User: The target is a transthyretin-like family protein from Spiruromorpha.

Target sequence: MHIIKLTQQFPERRYLNMKDWCIAWGQLKMLTLKVTGFTLLLVTFAYCKMQTMTVRGQVACSDKSAINVHIELRDPDDSLSATHSDRNGRFEVSGQEDEIGSIEPYLRITHSCNDGVIDPKCRIMDDYQIPKEYINDIYNMGIVSLNIAQEGREKKCI

Starting minibinder: NRLSKEERLELAQNYDKQNPKKVSVEDDPDGKLKGSYIVFVYKKGDKYVVGIFKEKGKDDYEPIVGTLQEKNEDDIYKKGFEKIKKLEAKQ

Modelled complex:
């Protein structure tokens, strides 16, 4: 049995990117194949699931809770959600991403704990990788010491 | 707010979970430290990272100020001791 060329009537949607494929999933329910070559669409359905993360933790500078620390949940170039630590240094941040496939989430913490002493003239950024097994789950970091630099720490002090 | 005794213990336990090398006060080459310390050293990427705690009693730990990352393991121990010495000199 020969497969009839589908592309003559409906050229590929070349302007669609991966994000558009996720949006089009709901639209594809309404796009019944109007041509007899219906089987040609079967493998273009990327598994378009909402991927959710929740990160909990507590930040400390030496033996003190680090208050009002900026906590940002990110995927490489995107900010998904942000919060600030409370007066006990506790935080919870959740974010959602509907990209196709796995995401590579990380937590960006911006603080002023300079060598274990809060110095408001300093802004320090540390990035914490989120293990992939916690995608669609809760990552509990426990207590995080801001005294200890993460790889790629950025620091600017006036 | 200062961390509770229980919170400081949890912090120390989080380092211990990384299966670090542990260096006790008894490994002090000069024997001139005034306090008791535990040093956790583990590899992260191509660098060694240290966590240092002062032992104030059973399950009573105080995290030490400082950031220590080195490619050479021997340098991490040397710099760790220098941080401890600086802390004690301020006492």
């Amino acid at each position: 049995m020969h497969i009839i060329k589908l592309t003559q009537q409906f050229p590929e949607r070349r302007y669609l990117n991966m994000k558009d494929w996720c949006i089009a999933w709901g639209q594809l329910k309404m796009l019944t194949l109007k041509v007899t070559g219906f089987t040609l669409l079967l493998v273009t359905f990327a598994y378009c699931k909402m991927q959710t993360m929740t990160v909990r933790g507590q930040v400390a500078c030496s033996d003190k809770s680090a208050i009002n620390v900026h906590i940002e949940l990110r995927d490489p170039d995107d900010s998904l959600s942000a919060t600030h630590s409370d007066r006990n240094g506790r935080f919870e941040v959740s974010g959602q991403e509907d990209e196709i496939g796995s995401i590579e989430p990380y937590l960006r913490i911006t603080h002023s704990c300079n060598d274990g002493v809060i110095d408001p003239k300093c802004r320090i950024m540390d990035d914490y990788q989120i293990p992939k097994e916690y995608i669609n789950d809760i990552y509990n970091m426990g207590i995080v010491s801001l005294n200890i630099a993460q790889e790629g720490r950025e620091k600017k002090c006036i | 707010n200062r961390l509770s005794k229980e919170e400081r213990l949890e912090l120390a336990q989080n380092y211990d979970k990384q299966n670090p090398k542990k260096v006790s006060v008894e490994d002090d080459p000069d024997g001139k430290l005034k306090g008791s310390y535990i040093v956790f050293v583990y590899k992260k990427g191509d660098k060694y990272v240290v966590g240092i705690f002062k032992e104030k009693g059973k399950d009573d730990y105080e995290p030490i100020v400082g950031t220590l990352q080195e490619k050479n393991e021997d340098d991490i121990y040397k710099k760790g001791f220098e941080k401890i010495k600086k802390l004690e000199a301020k006492q």

Reply: Every structure and binding outcome here is predicted rather than measured.

User: In the first round, do R2K and L3H make this a better binder?

Reply: No, a far worse one, by prediction. Binder Arg2 originally forms a salt bridge with target Asp63, while Leu3 nestles against target Ala60, Asp63 and Lys64 and shares a backbone hydrogen bond with Asp63. The variant cannot be placed reliably, and neither mutation can be blamed alone. The starting design remains the reference.

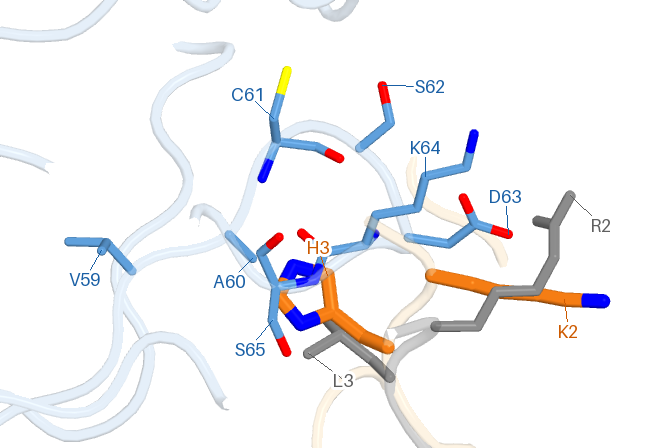
R2K and L3H overlaid on the earlier pose near target Ala60, Asp63 and Lys64, with old side chains gray, new ones orange and target residues blue. Each close-up shows one of several predicted models, with close polar atoms joined by dashes; the text goes by what most predictions agree on, which may be fewer bonds.

User: What would you anticipate from L3Y with E62D?

Reply: A predicted decline. The binding pose is uncertain, so the new contacts are unknown. Tyrosine may be too bulky for binder Leu3's spot, and aspartate retains the negative charge that binder Glu62 holds near target Asp63.

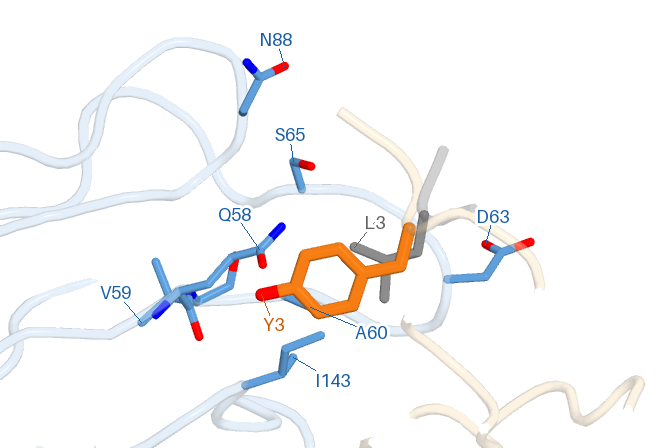
L3Y overlaid on the earlier pose near target Ala60, Asp63 and Ile143.

User: Which way do K44R and K90E shift affinity?

Reply: Upward, in the prediction, making this the reference. Binder Lys44 hydrogen-bonds to target Gln150, whereas Arg44 brushes the target loop from Ile148 to Glu151. Binder position 90 makes no lasting contact before or after. Arginine's broad, positive tip may suit that loop, but its effect is not isolated.

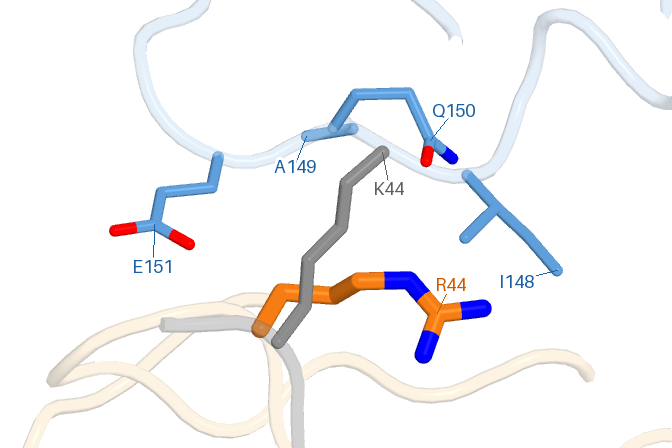
K44R beside target Ile148 to Glu151, with the old binder overlaid on the new pose.

User: Relative to the reference, is Y15L tighter or looser?

Reply: Tighter, as modelled, and it is kept. Binder Tyr15 rests against target Ser145 and Ile148 and hydrogen-bonds to the serine. Leu15 gives up that bond but touches both, and binder Asn1 gains a hydrogen bond to target Asn88. A compact aliphatic side chain may fit beside the isoleucine better than a ring.

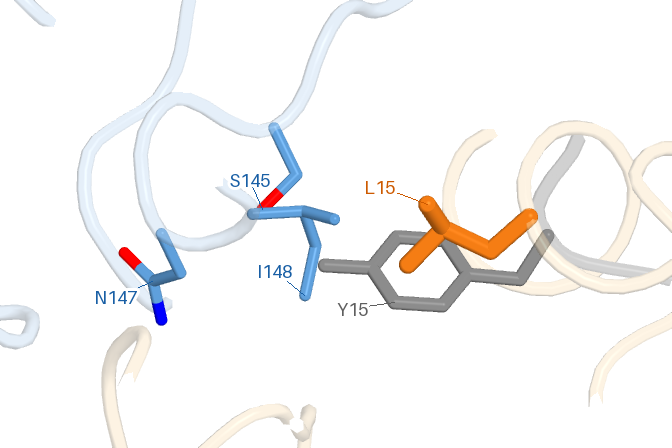
Y15L with target Ser145, Asn147 and Ile148.

User: Does R2K alone raise, lower or preserve binding?

Reply: It preserves predicted binding, and the reference stays. Like arginine, binder Lys2 pairs with target Asp63, although binder Leu15 slips off target Ile148. Either positive residue seems adequate, which points to L3H as the likelier problem in the first round.

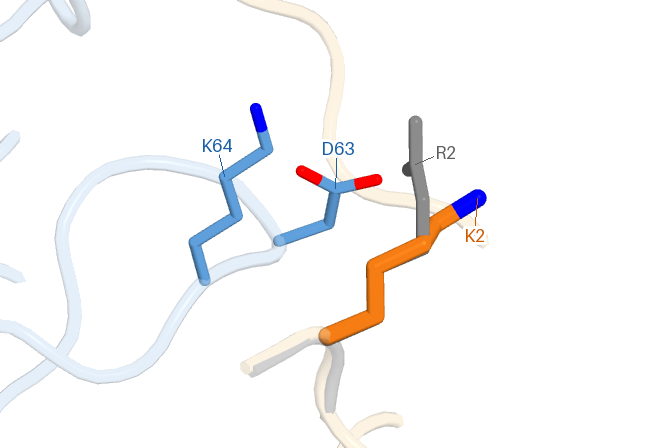
R2K with target Asp63 and Lys64.

User: Would N19G be worth keeping?

Reply: No, computed binding declines. Neither residue at this binder loop position holds a target contact, but the bond from binder Asn1 to target Asn88 disappears. Glycine may loosen the loop.

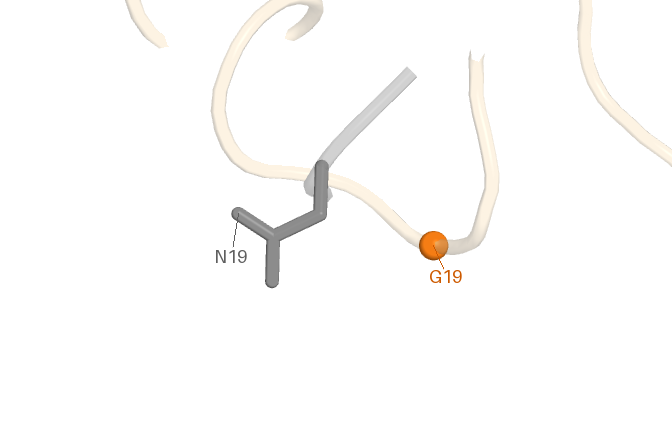
N19G, with the old binder overlaid on the new pose and no target residue nearby.

User: Does L15F make a better binder?

Reply: No, it is predicted to be much worse. Binder Phe15 keeps leucine's contact with target Ile148 but not Ser145, and binder Arg44 comes away from target Gln150. As with tyrosine, a ring seems to fit less well here.

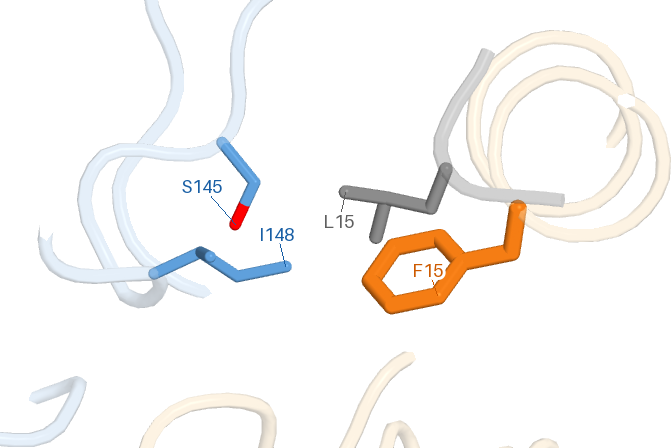
L15F with target Ser145 and Ile148.

User: What outcome would you expect from P20A?

Reply: A steep decline in modelled binding. Neither binder Pro20 nor its replacement steadily touches the target, though binder Asn1 again loses its bond to target Asn88. The contacts hardly explain so large an effect; proline's rigidity may brace the loop after the first helix.

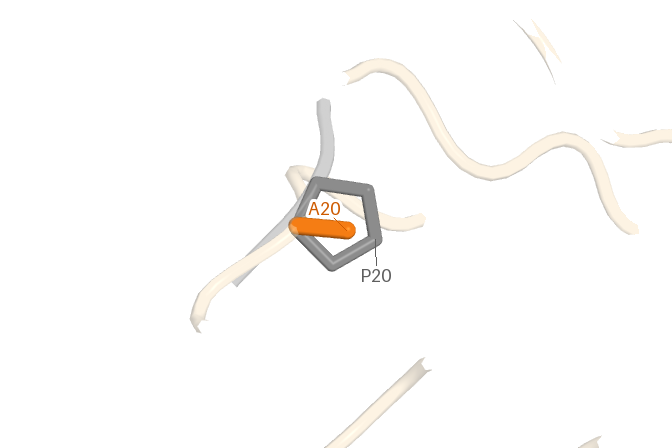
P20A, with no target residue close enough to draw.

User: In which direction does Y42F move affinity?

Reply: Upward, by prediction, so it joins the reference. Both rings, on the binder's second strand, lie against target Ile148. Removing the hydroxyl plausibly makes a better match for that nonpolar side chain.

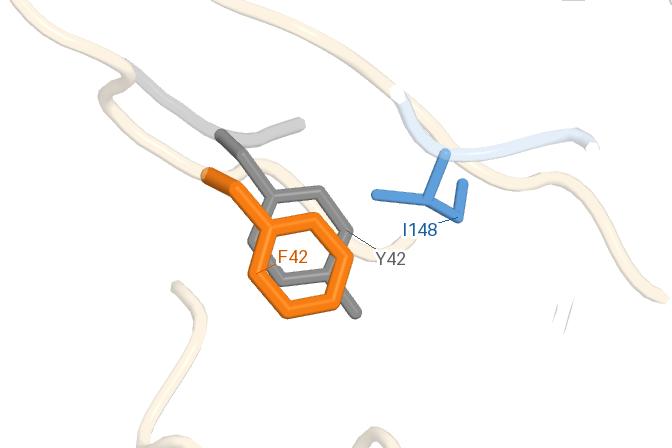
Y42F with target Ile148.

User: Is the D60G variant tighter or looser?

Reply: Looser, as computed. Binder position 60 has no stable target contact either way, yet binder Leu15 loses touch with target Ile148. Glycine generally destabilizes strands and may unsettle the binder's fourth strand here.

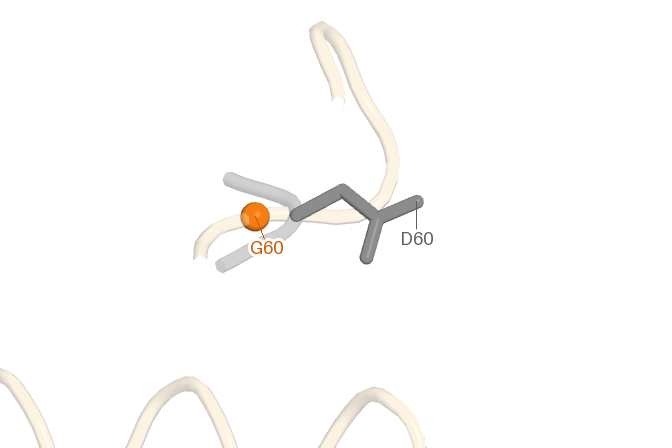
D60G, with the old binder overlaid on the new pose and no target residue nearby.

User: Consider G51A with I64L. Do they raise, lower or preserve binding?

Reply: They raise predicted binding, and both carry forward. Binder position 51 grazes target Ile148 before and after, while position 64 shifts its light contact from target Asn147 to Ser62. Binder Val65 now leans on that serine, and binder Gly66 trades a backbone hydrogen bond with target Asp115 for one to Ser62. Binder Glu62 also no longer sits near the like charge of target Asp63. The loop appears to settle more favorably, though either mutation could be responsible.

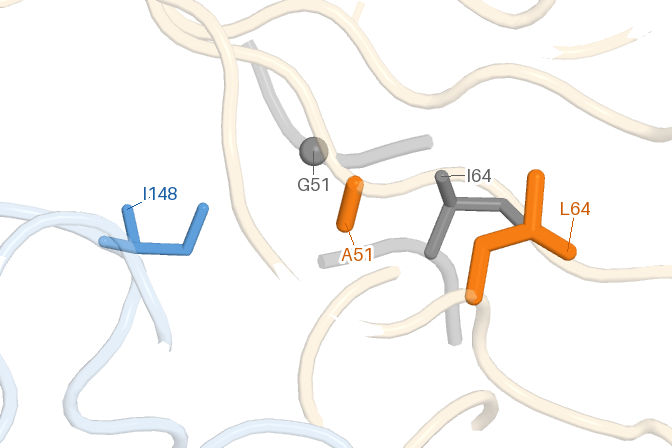
G51A and I64L with target Ile148.

User: Would L15Q with E62Q be worth adopting?

Reply: No, binding is expected to decline. Binder Gln15, like leucine in this reference, only skims target Ser145 and Ile148. Binder Gln62 adds a hydrogen bond to target Asp63, where glutamate has no steady contact. However, binder Val65 and Gly66 let go of target Ser62, Gly66 replaces Thr67 as the backbone partner of target Asp115, and binder Arg2 nears the positive target Lys64. Those shifts may outweigh the new bond.

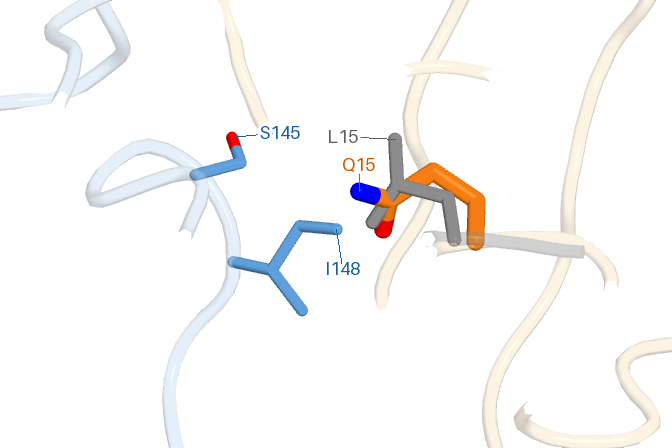
L15Q with target Ser145 and Ile148.

User: Do F42Q and R44Q improve the binder?

Reply: No, the prediction is far worse. In the reference, binder Phe42 presses on target Ile148, while Arg44 lies along target Ala149 and Gln150 and hydrogen-bonds to the alanine's backbone. The variant has no trustworthy placement. Losing a nonpolar ring and a long, positive side chain together probably undermines the hold on this loop.

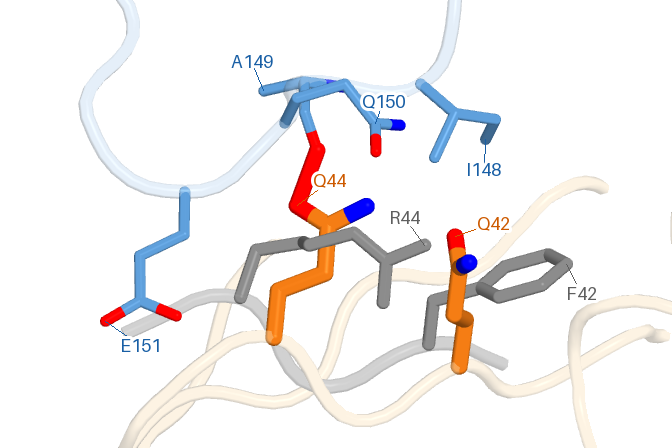
F42Q and R44Q with target Ile148 to Glu151.

User: What would you anticipate from G66T?

Reply: A large predicted decline. Binder Gly66's backbone hydrogen bond to target Ser62 gives way to threonine's faint contacts with target Asp115 and Asn147. Binder Thr67 loses its backbone bond to Asp115 and its packing against Asn147, and binder Phe42 leaves target Ile148. This loop may need glycine's small size or backbone freedom.

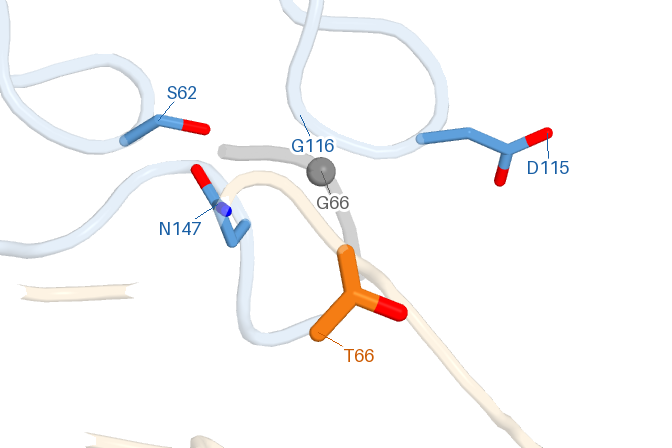
G66T with target Ser62, Asp115, Gly116 and Asn147.

User: Which way does R2K shift affinity in the current reference?

Reply: Neither way; predicted affinity is about the same, and binder Arg2 stays. Both residues form the salt bridge to target Asp63, again suggesting that the charge is what counts.

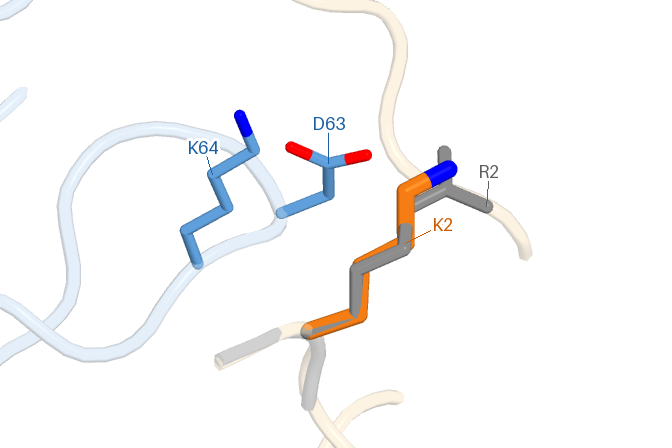
R2K beside target Asp63 and Lys64.

User: Does P63H bind more tightly or more loosely?

Reply: More loosely, as modelled. Binder Pro63 sits against target Asp63, which histidine scarcely reaches. Binder Asn1 gains a backbone hydrogen bond to target Ser65, but binder Val65 and Gly66 lose target Ser62, and Thr67 loses its backbone bond to target Asp115. Proline probably helps position the following loop.

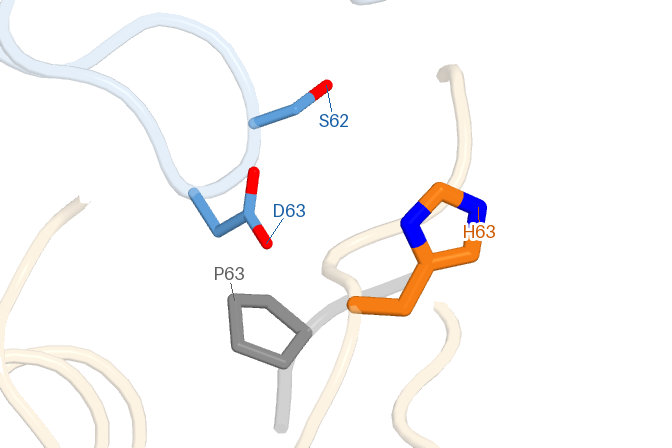
P63H with target Ser62 and Asp63.

User: Does L64V raise, lower or preserve binding?

Reply: It preserves computed binding, so binder Leu64 stays. Both side chains make only glancing contact with target Ser62, which may be why the smaller one is tolerated.

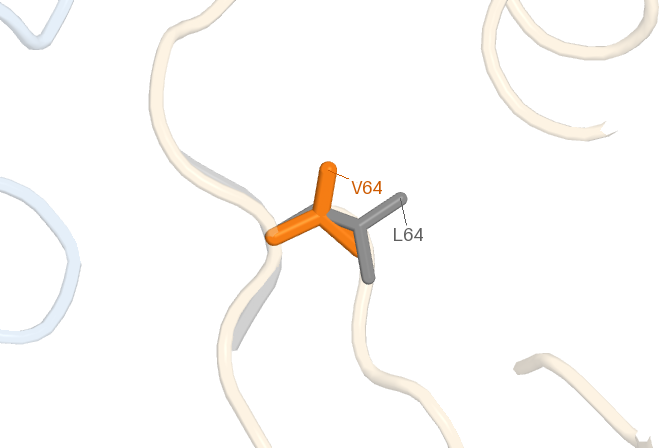
L64V, with no target residue close enough to draw.

User: Which design is best overall?

Reply: The one carrying Y15L, Y42F, K44R, G51A, I64L and K90E. It is predicted to bind far better than the start, with a confidently modelled interface.

Its sequence: NRLSKEERLELAQNLDKQNPKKVSVEDDPDGKLKGSYIVFVFKRGDKYVVAIFKEKGKDDYEPLVGTLQEKNEDDIYKKGFEKIKKLEAEQ

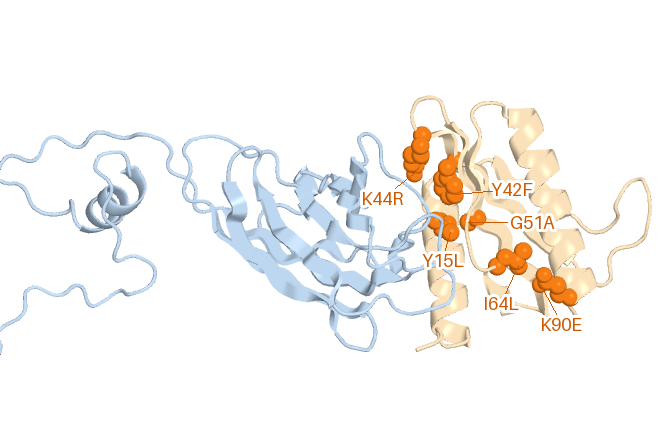
The whole final complex, target pale blue and binder pale orange, with side chains that differ from the start as orange spheres.

User: What does this target want from a binder?

Reply: The predictions favor arginine or lysine at binder position 2 for target Asp63, with Leu3 packed alongside. In the binder's first helix, Glu7 pairs with target Arg90 and Gln58, Glu10 and Leu11 cover target Ile143, and Asn14 bonds to the target backbone, though no round tests these.

Around target Ile148, they favor nonpolar binder side chains: leucine at 15, phenylalanine at 42 and the untested Val49. Binder Arg44 reaches the adjoining target Ala149 and Gln150. Binder Pro63 and Gly66 appear to shape the stretch through Thr67 that meets target Ser62, Asp63 and Asp115, with leucine or valine serving at 64.

They disfavor rings at binder position 15 and probably 3, glutamines at 42 and 44 together, histidine at 63 and threonine at 66. They also favor leaving binder Asn19, Pro20 and Asp60 in place, since these may support the binder's shape without steadily touching the target.